# Designing a nanobody against a PIN family toxin

The target is the PIN family toxin component of a toxin-antitoxin system from Caldilineaceae.

Target sequence: MIVVLDTNVLVSALLSPFQAPARVLDLVLSGEIDAVIDDRIMAEYREVLARPKFDFDMRAVQDLLDYFEHAGVAVQATPLTIDLPDPDDCLFVEAAASAEAILVSGNLRHFPPENCHGIVVESPRAFLERWQMQNG

Starting nanobody, numbered sequentially: QVQLVETGGGLVQPGGSLRLSCTASGFTISIFHITWYRQAPGKQRELVAVIHALINATNYTDSVRGRFTISRDNTKNMVYLQMNSLKPEDTAVYYCNVLHDDSWGQGTQVTVSS

Here is the predicted structure of the unmutated complex.
Amino acid sequence: MIVVLDTNVLVSALLSPFQAPARVLDLVLSGEIDAVIDDRIMAEYREVLARPKFDFDMRAVQDLLDYFEHAGVAVQATPLTIDLPDPDDCLFVEAAASAEAILVSGNLRHFPPENCHGIVVESPRAFLERWQMQNG
Amino acid sequence: QVQLVETGGGLVQPGGSLRLSCTASGFTISIFHITWYRQAPGKQRELVAVIHALINATNYTDSVRGRFTISRDNTKNMVYLQMNSLKPEDTAVYYCNVLHDDSWGQGTQVTVSS
């Protein structure tokens, strides 16, 4: 399975280890599923993970970003005409469409299905239920 | 590929201390949430402690809070469990793992008895 991780899913996974986002991230980091990257996604991950309010260990942040660059599925996303509540979310839809990936987001109301060009957008919990059904 | 090996178990009297070690190979420990679990004979496996990926945050089950300390050394790719004030109820096989991984190592036996 191939996914695009909304940045808020990534942050939630790191802050709340017992919740669904952390399980999704562990599947990516163990190589059980693949995460889509492009330059815009990596730039957002780097910027958000460096924010002082999270107090993340910056060496560990670099280890995580190195993992995504090494093991991620790199795409050249095609621009789409997308009308989303937050235009800054368009990059995730474009990457998911390019890779035929599932977009994992905790903010499903930010991704109205009629505006997302037929990509699948799932909450972390819904994605885990799908993955468990397919992998036992 | 991902391997965790537990060491440091043994026999100790009540009130004693042990330090368990968990050595990771094949992955970078700093980017995972790492846990200690334990399983006593005839009981379900239970979570004991967790150390968060990327931050200096820890959580403990209530029965060990204040007595056990989880820590990690990212330069050695290791996680530790310092167990103080041990009680007979702490007797179990102890395992370290990535929080959501279903694969277990062999574990290390801790026995607390007089």

All structures here are computed, and every effect on binding is a judgment drawn from a modelled interface, not a measurement.

## A hydrophobic patch and a nearby aspartate

Our model estimates that L54F greatly boosts binding. In CDR2, the leucine lies against target L14, F56, A60 and V61, and its backbone hydrogen-bonds to that of target D57. Phenylalanine keeps that bond and trades target F56 for L64, while binder H33 and L47 lose some contact. The larger ring may fill this hydrophobic patch better. This variant becomes the parent sequence, the best so far, on which the next mutations are made.

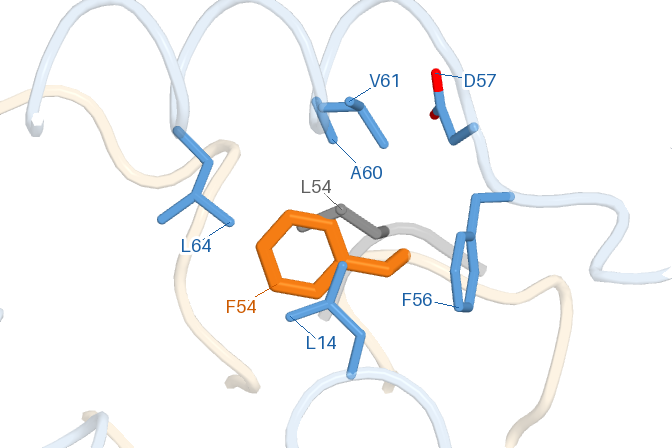
L54F among target L14, F56, D57, A60, V61 and L64, with the old side chain gray, the new one orange and target residues blue. Dashes in these pictures mark polar contacts in a single prediction; a bond that most other predictions lack is treated as absent in the text.

The F32R variant's predicted affinity rises above that of the parent sequence. This CDR1 phenylalanine only touches target L29. Arginine preserves that contact and adds a salt bridge to target D26, probably because it combines a long nonpolar stem with a positive tip. F32R is carried forward.

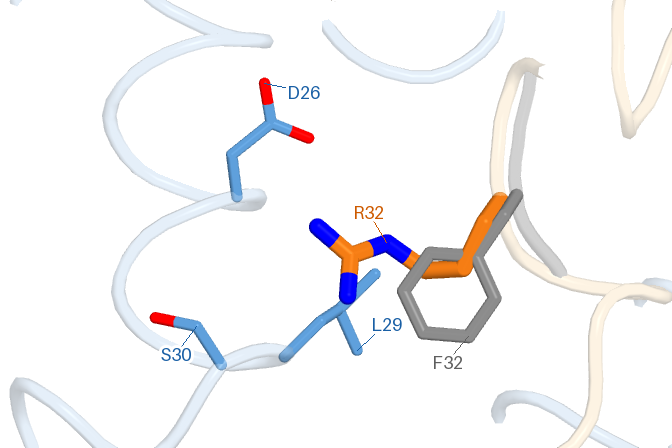
F32R beside target D26, L29 and S30.

The computed affinity conferred by R32K, F54L and H100R trails far behind that of the parent sequence. These mutations alter the salt bridge to target D26, the hydrophobic patch, and a CDR3 histidine that touches target P17, F18 and R23. An arginine near target R23 might be repelled, but the model finds no reliable binding arrangement to inspect. All three are dropped.

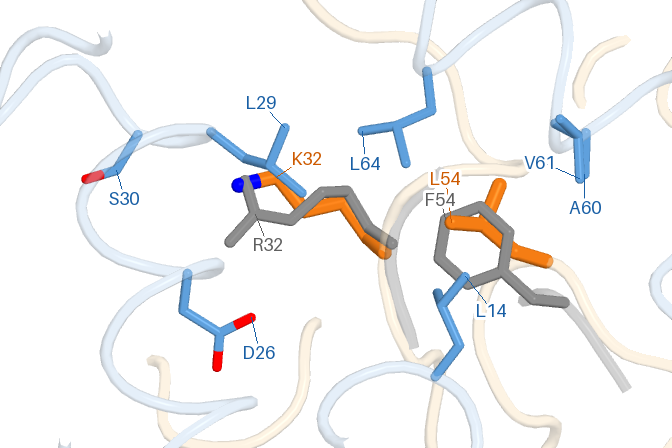
F54L and R32K with target L14, D26, L29, A60 and L64.

## Around the target's P17 and F18

A first look at H52W, I55W and L99V: the combination is predicted to hurt binding badly. In CDR2, the tryptophans retain contact with target P17 and F56 and add hydrogen bonds to the backbone of target L15 and L14, respectively. In CDR3, V99 still touches target P17 and F18. The extra contacts do not explain the loss, though the bulky rings may be hard to accommodate. The parent sequence stands.

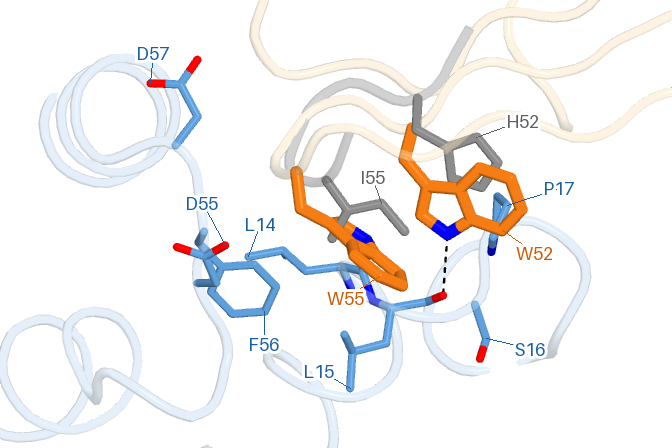
I55W and H52W near target L14, L15, P17 and F56.

Compared with the parent sequence, I31L, H33D and L99V produce much looser predicted binding. In CDR1, leucine at 31 keeps target L29, D63 and L64 but loses Y67, and neighboring binder S30 loses its hydrogen bond to target D63. Binder D33 and V99 keep the old partners, although D33 puts a charge against nonpolar target P17. Any of these changes could contribute, and none is kept.

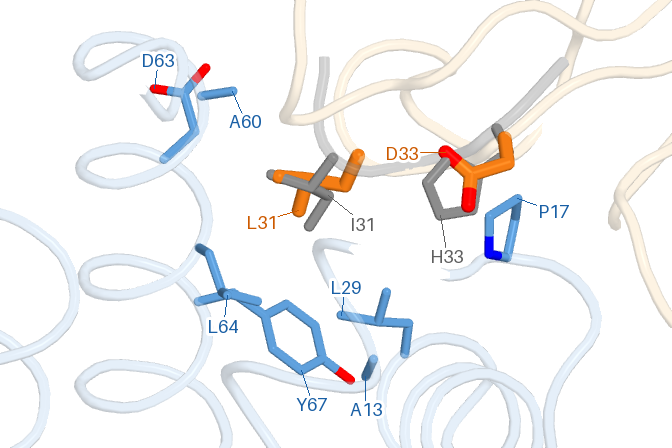
I31L and H33D with target P17, L29, D63, L64 and Y67.

## Binder positions 54 and 100

Per the model, F54L probably impairs recognition of the target. Leucine regains target F56 and V61, and binder H33 recovers its hydrogen bond to the backbone of target A13, while binder H100 loses target F18. A longer contact list evidently need not mean a better fit. The result agrees with the first variant, and phenylalanine stays.

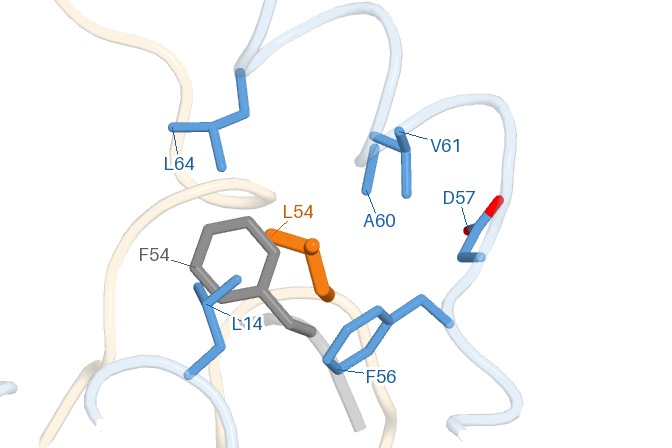
F54L among target L14, F56, D57, A60, V61 and L64.

Our model estimates that I34M, F54L and H100Y together strengthen binding. Position 34 has no consistent contact before or after, and L54 again spreads across the hydrophobic patch. Tyrosine at 100 keeps the hydrogen bond to the backbone of target P17 and the contact with R23, exchanging target F18 for A22 and D26.

Since F54L alone is unfavorable, the gain presumably involves the other mutations. Tyrosine's longer reach along the helix is plausible, but an internal effect of M34 cannot be excluded. All three enter the parent sequence.

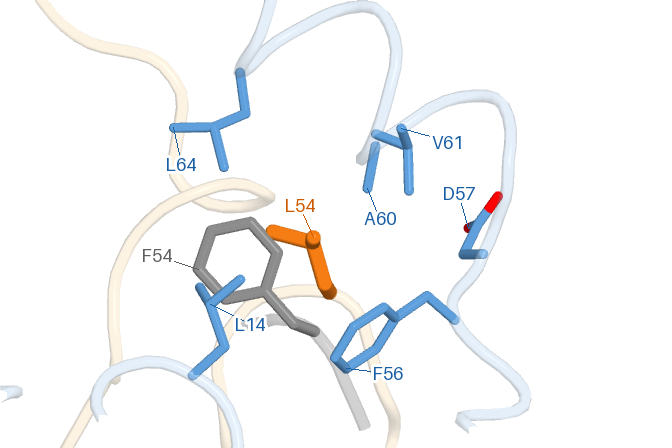
F54L with target L14, F56, D57, A60, V61 and L64.

## CDR2 beside the target's L15 and F56

The H52L variant's affinity probably stays level with that of the parent sequence. Histidine rests on target P17, and leucine reaches target L15 as well. That added nonpolar contact seems to be worth little, so H52 remains for now.

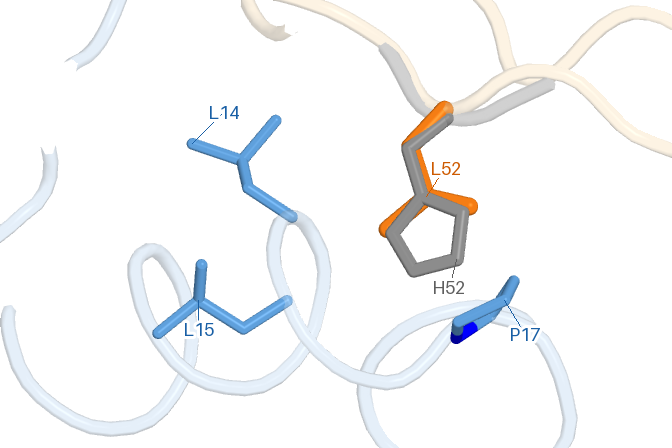
H52L beside target L14, L15 and P17.

The predicted affinity conferred by H52L, I55S and A57V exceeds that of the parent sequence. L52 again touches target L15 and P17. Isoleucine at 55 lies against target D55 and F56, whereas serine only grazes F56, and position 57 makes no lasting contact either way.

With H52L neutral alone, the gain likely needs I55S, A57V or both. A small polar residue may suit the neighborhood of target D55, but the contacts do not settle it. All three mutations are carried forward.

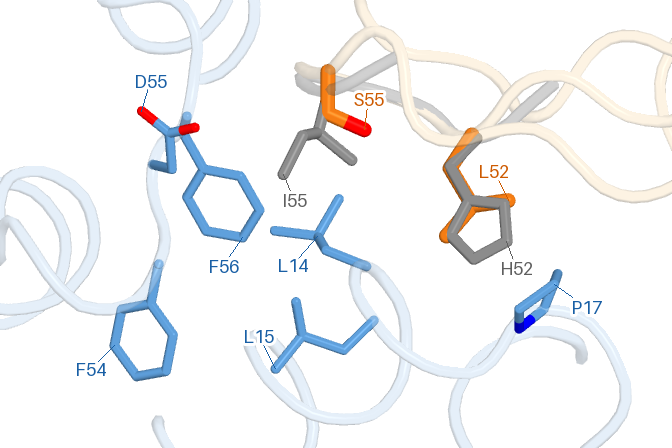
H52L and I55S near target L15, P17, D55 and F56.

A first look at L52N: it seems binding-neutral in the model. Asparagine gives up target L15 and keeps P17. Histidine, leucine and asparagine have now performed alike here, suggesting that the L15 contact is optional. The parent sequence keeps L52.

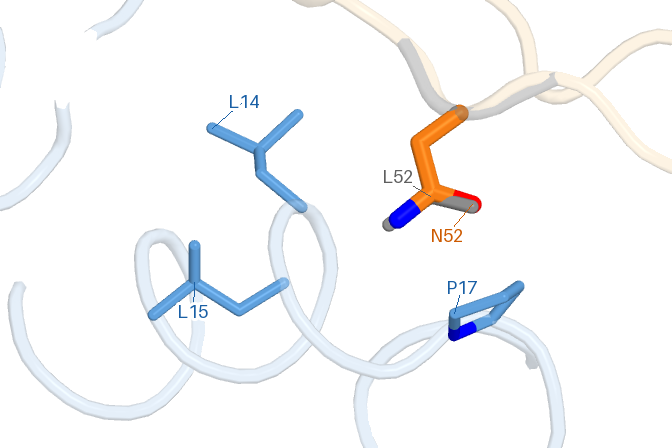
L52N beside target L14, L15 and P17.

## The acidic helix faces and the adjoining loop

Compared with the parent sequence, T28K produces roughly equivalent predicted binding. This CDR1 threonine already touches target D63, and lysine adds a salt bridge to it. The cost of pulling a flexible, charged side chain away from water may cancel the attraction. T28K is not adopted.

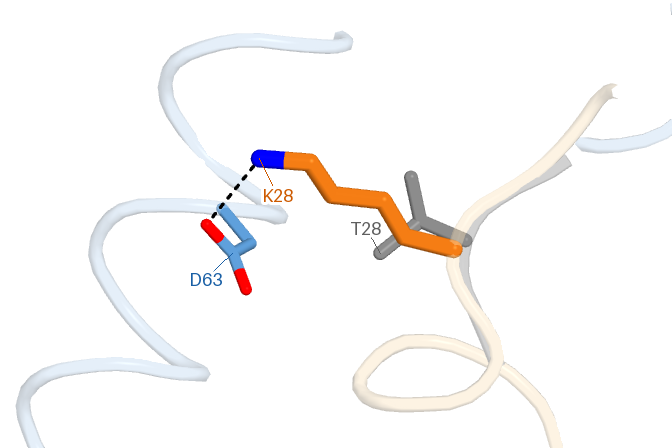
T28K next to target D63.

Per the model, R32D, V50Y and L52I probably impair recognition of the target severely. Aspartate at 32 loses target L29 and replaces the salt bridge with a negative charge close to target D26. In CDR2, Y50 adds target P17 to the valine's contact with F18, while I52 keeps P17 but loses L15. Charge repulsion is the likeliest cause, though it is not tested alone. The parent sequence is unchanged.

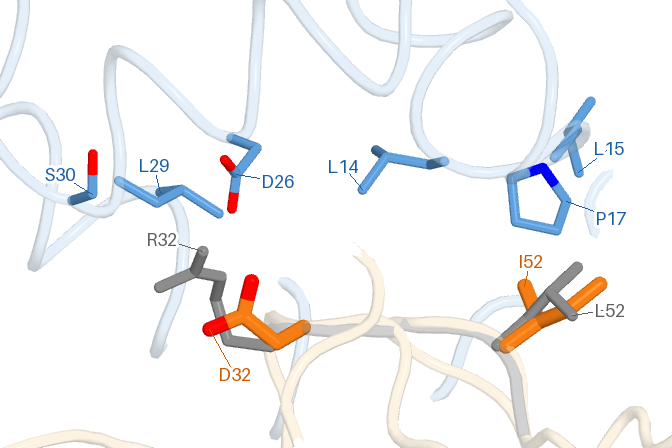
L52I and R32D with target L15, P17, D26 and L29.

Our model estimates that T28I, S30V and L99P diminish binding. I28 leaves target D63, and V30 keeps target A60 but lacks serine's hydroxyl for bonding to D63. P99 holds target F18 but loses P17. Next door, binder Y100 shifts its hydrogen bond from the backbone of target P17 to that of F18 and loses A22 and D26. Proline may be reshaping CDR3, but the CDR1 losses could matter as much. The variant is set aside.

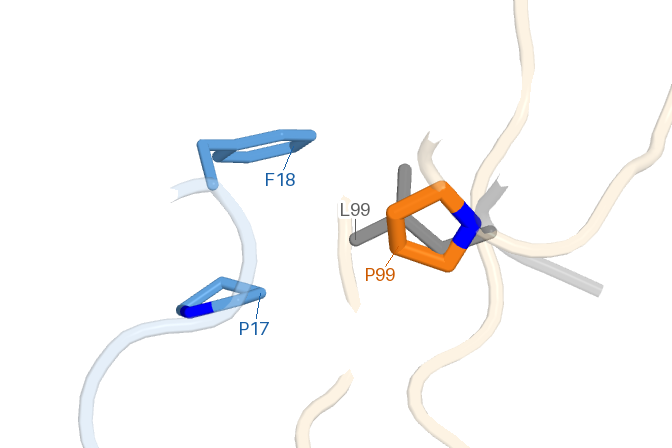
L99P against target P17 and F18.

The affinity of the R32Y, L52V and Y100G variant probably sinks far below that of the parent sequence. Tyrosine lacks arginine's charge for pairing with target D26, valine shortens the side chain at target P17, and glycine removes the ring lying along target A22, R23 and D26. No dependable complex emerges, so these are only possible causes. None of the mutations is kept.

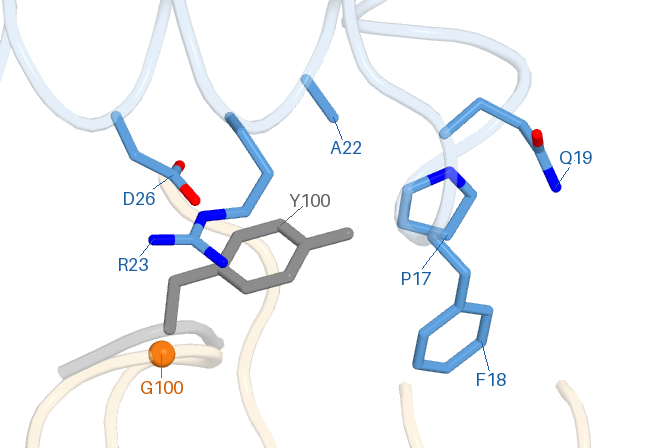
Y100G with target P17, F18, A22, R23 and D26.

The computed affinity conferred by S30Y, R32H and L52E falls well short of that of the parent sequence. A bulky ring replaces the serine bonded to target D63, a mostly uncharged histidine replaces the partner of target D26, and an acid replaces the leucine on target L15 and P17. The model cannot place this nanobody with confidence, leaving the individual effects unknown. These mutations are also dropped.

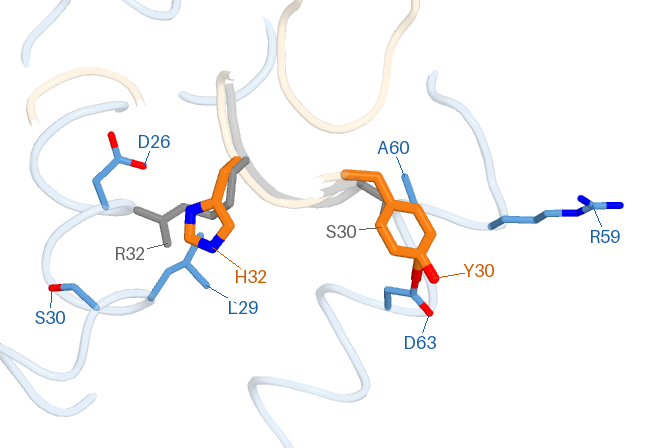
R32H and S30Y near target D26, L29, A60 and D63.

## What this target wants

The best design carries F32R, I34M, H52L, I55S, A57V and H100Y, with position 54 back at leucine. It has a confidently modelled interface and is predicted to bind far better than the starting nanobody.

Final sequence: QVQLVETGGGLVQPGGSLRLSCTASGFTISIRHMTWYRQAPGKQRELVAVILALSNVTNYTDSVRGRFTISRDNTKNMVYLQMNSLKPEDTAVYYCNVLYDDSWGQGTQVTVSS

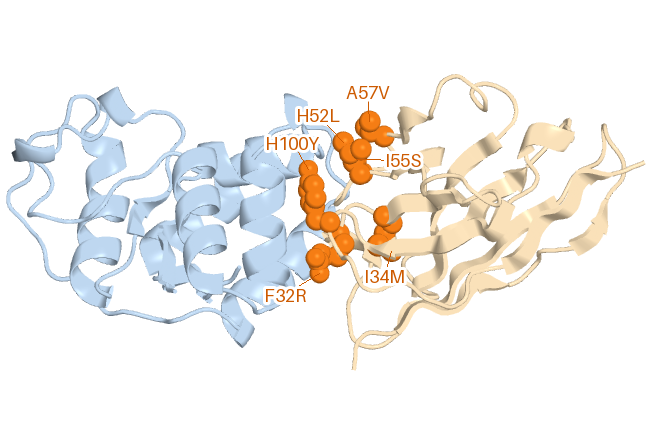
The final complex, with the target pale blue, the binder pale orange and side chains that differ from the start as orange spheres.

The predictions favor arginine at binder position 32, pairing with target D26 while touching L29, and a large hydrophobic residue at 54 for the patch around target L14, A60 and L64. Phenylalanine beats leucine there in direct comparisons, although it is untested alongside M34 and Y100.

In the favored design, binder Y100 bonds to the backbone of target P17 and lies along A22, R23 and D26. Nonpolar binder L47, V50 and L99 cover target F18, and binder H33 bonds to the backbone of target A13. Binder S30 offers a small hydroxyl to target D63, while binder I31 reaches target L64 and Y67. Binder position 52 accepts histidine, leucine or asparagine, 55 can be small and polar, and a positive charge at 28 brings no clear gain.

On evidence from combined mutations, the predictions argue against acids at binder positions 32 and 33, paired tryptophans at 52 and 55, proline at 99, and giving up the hydroxyl at 30 or the ring at 100.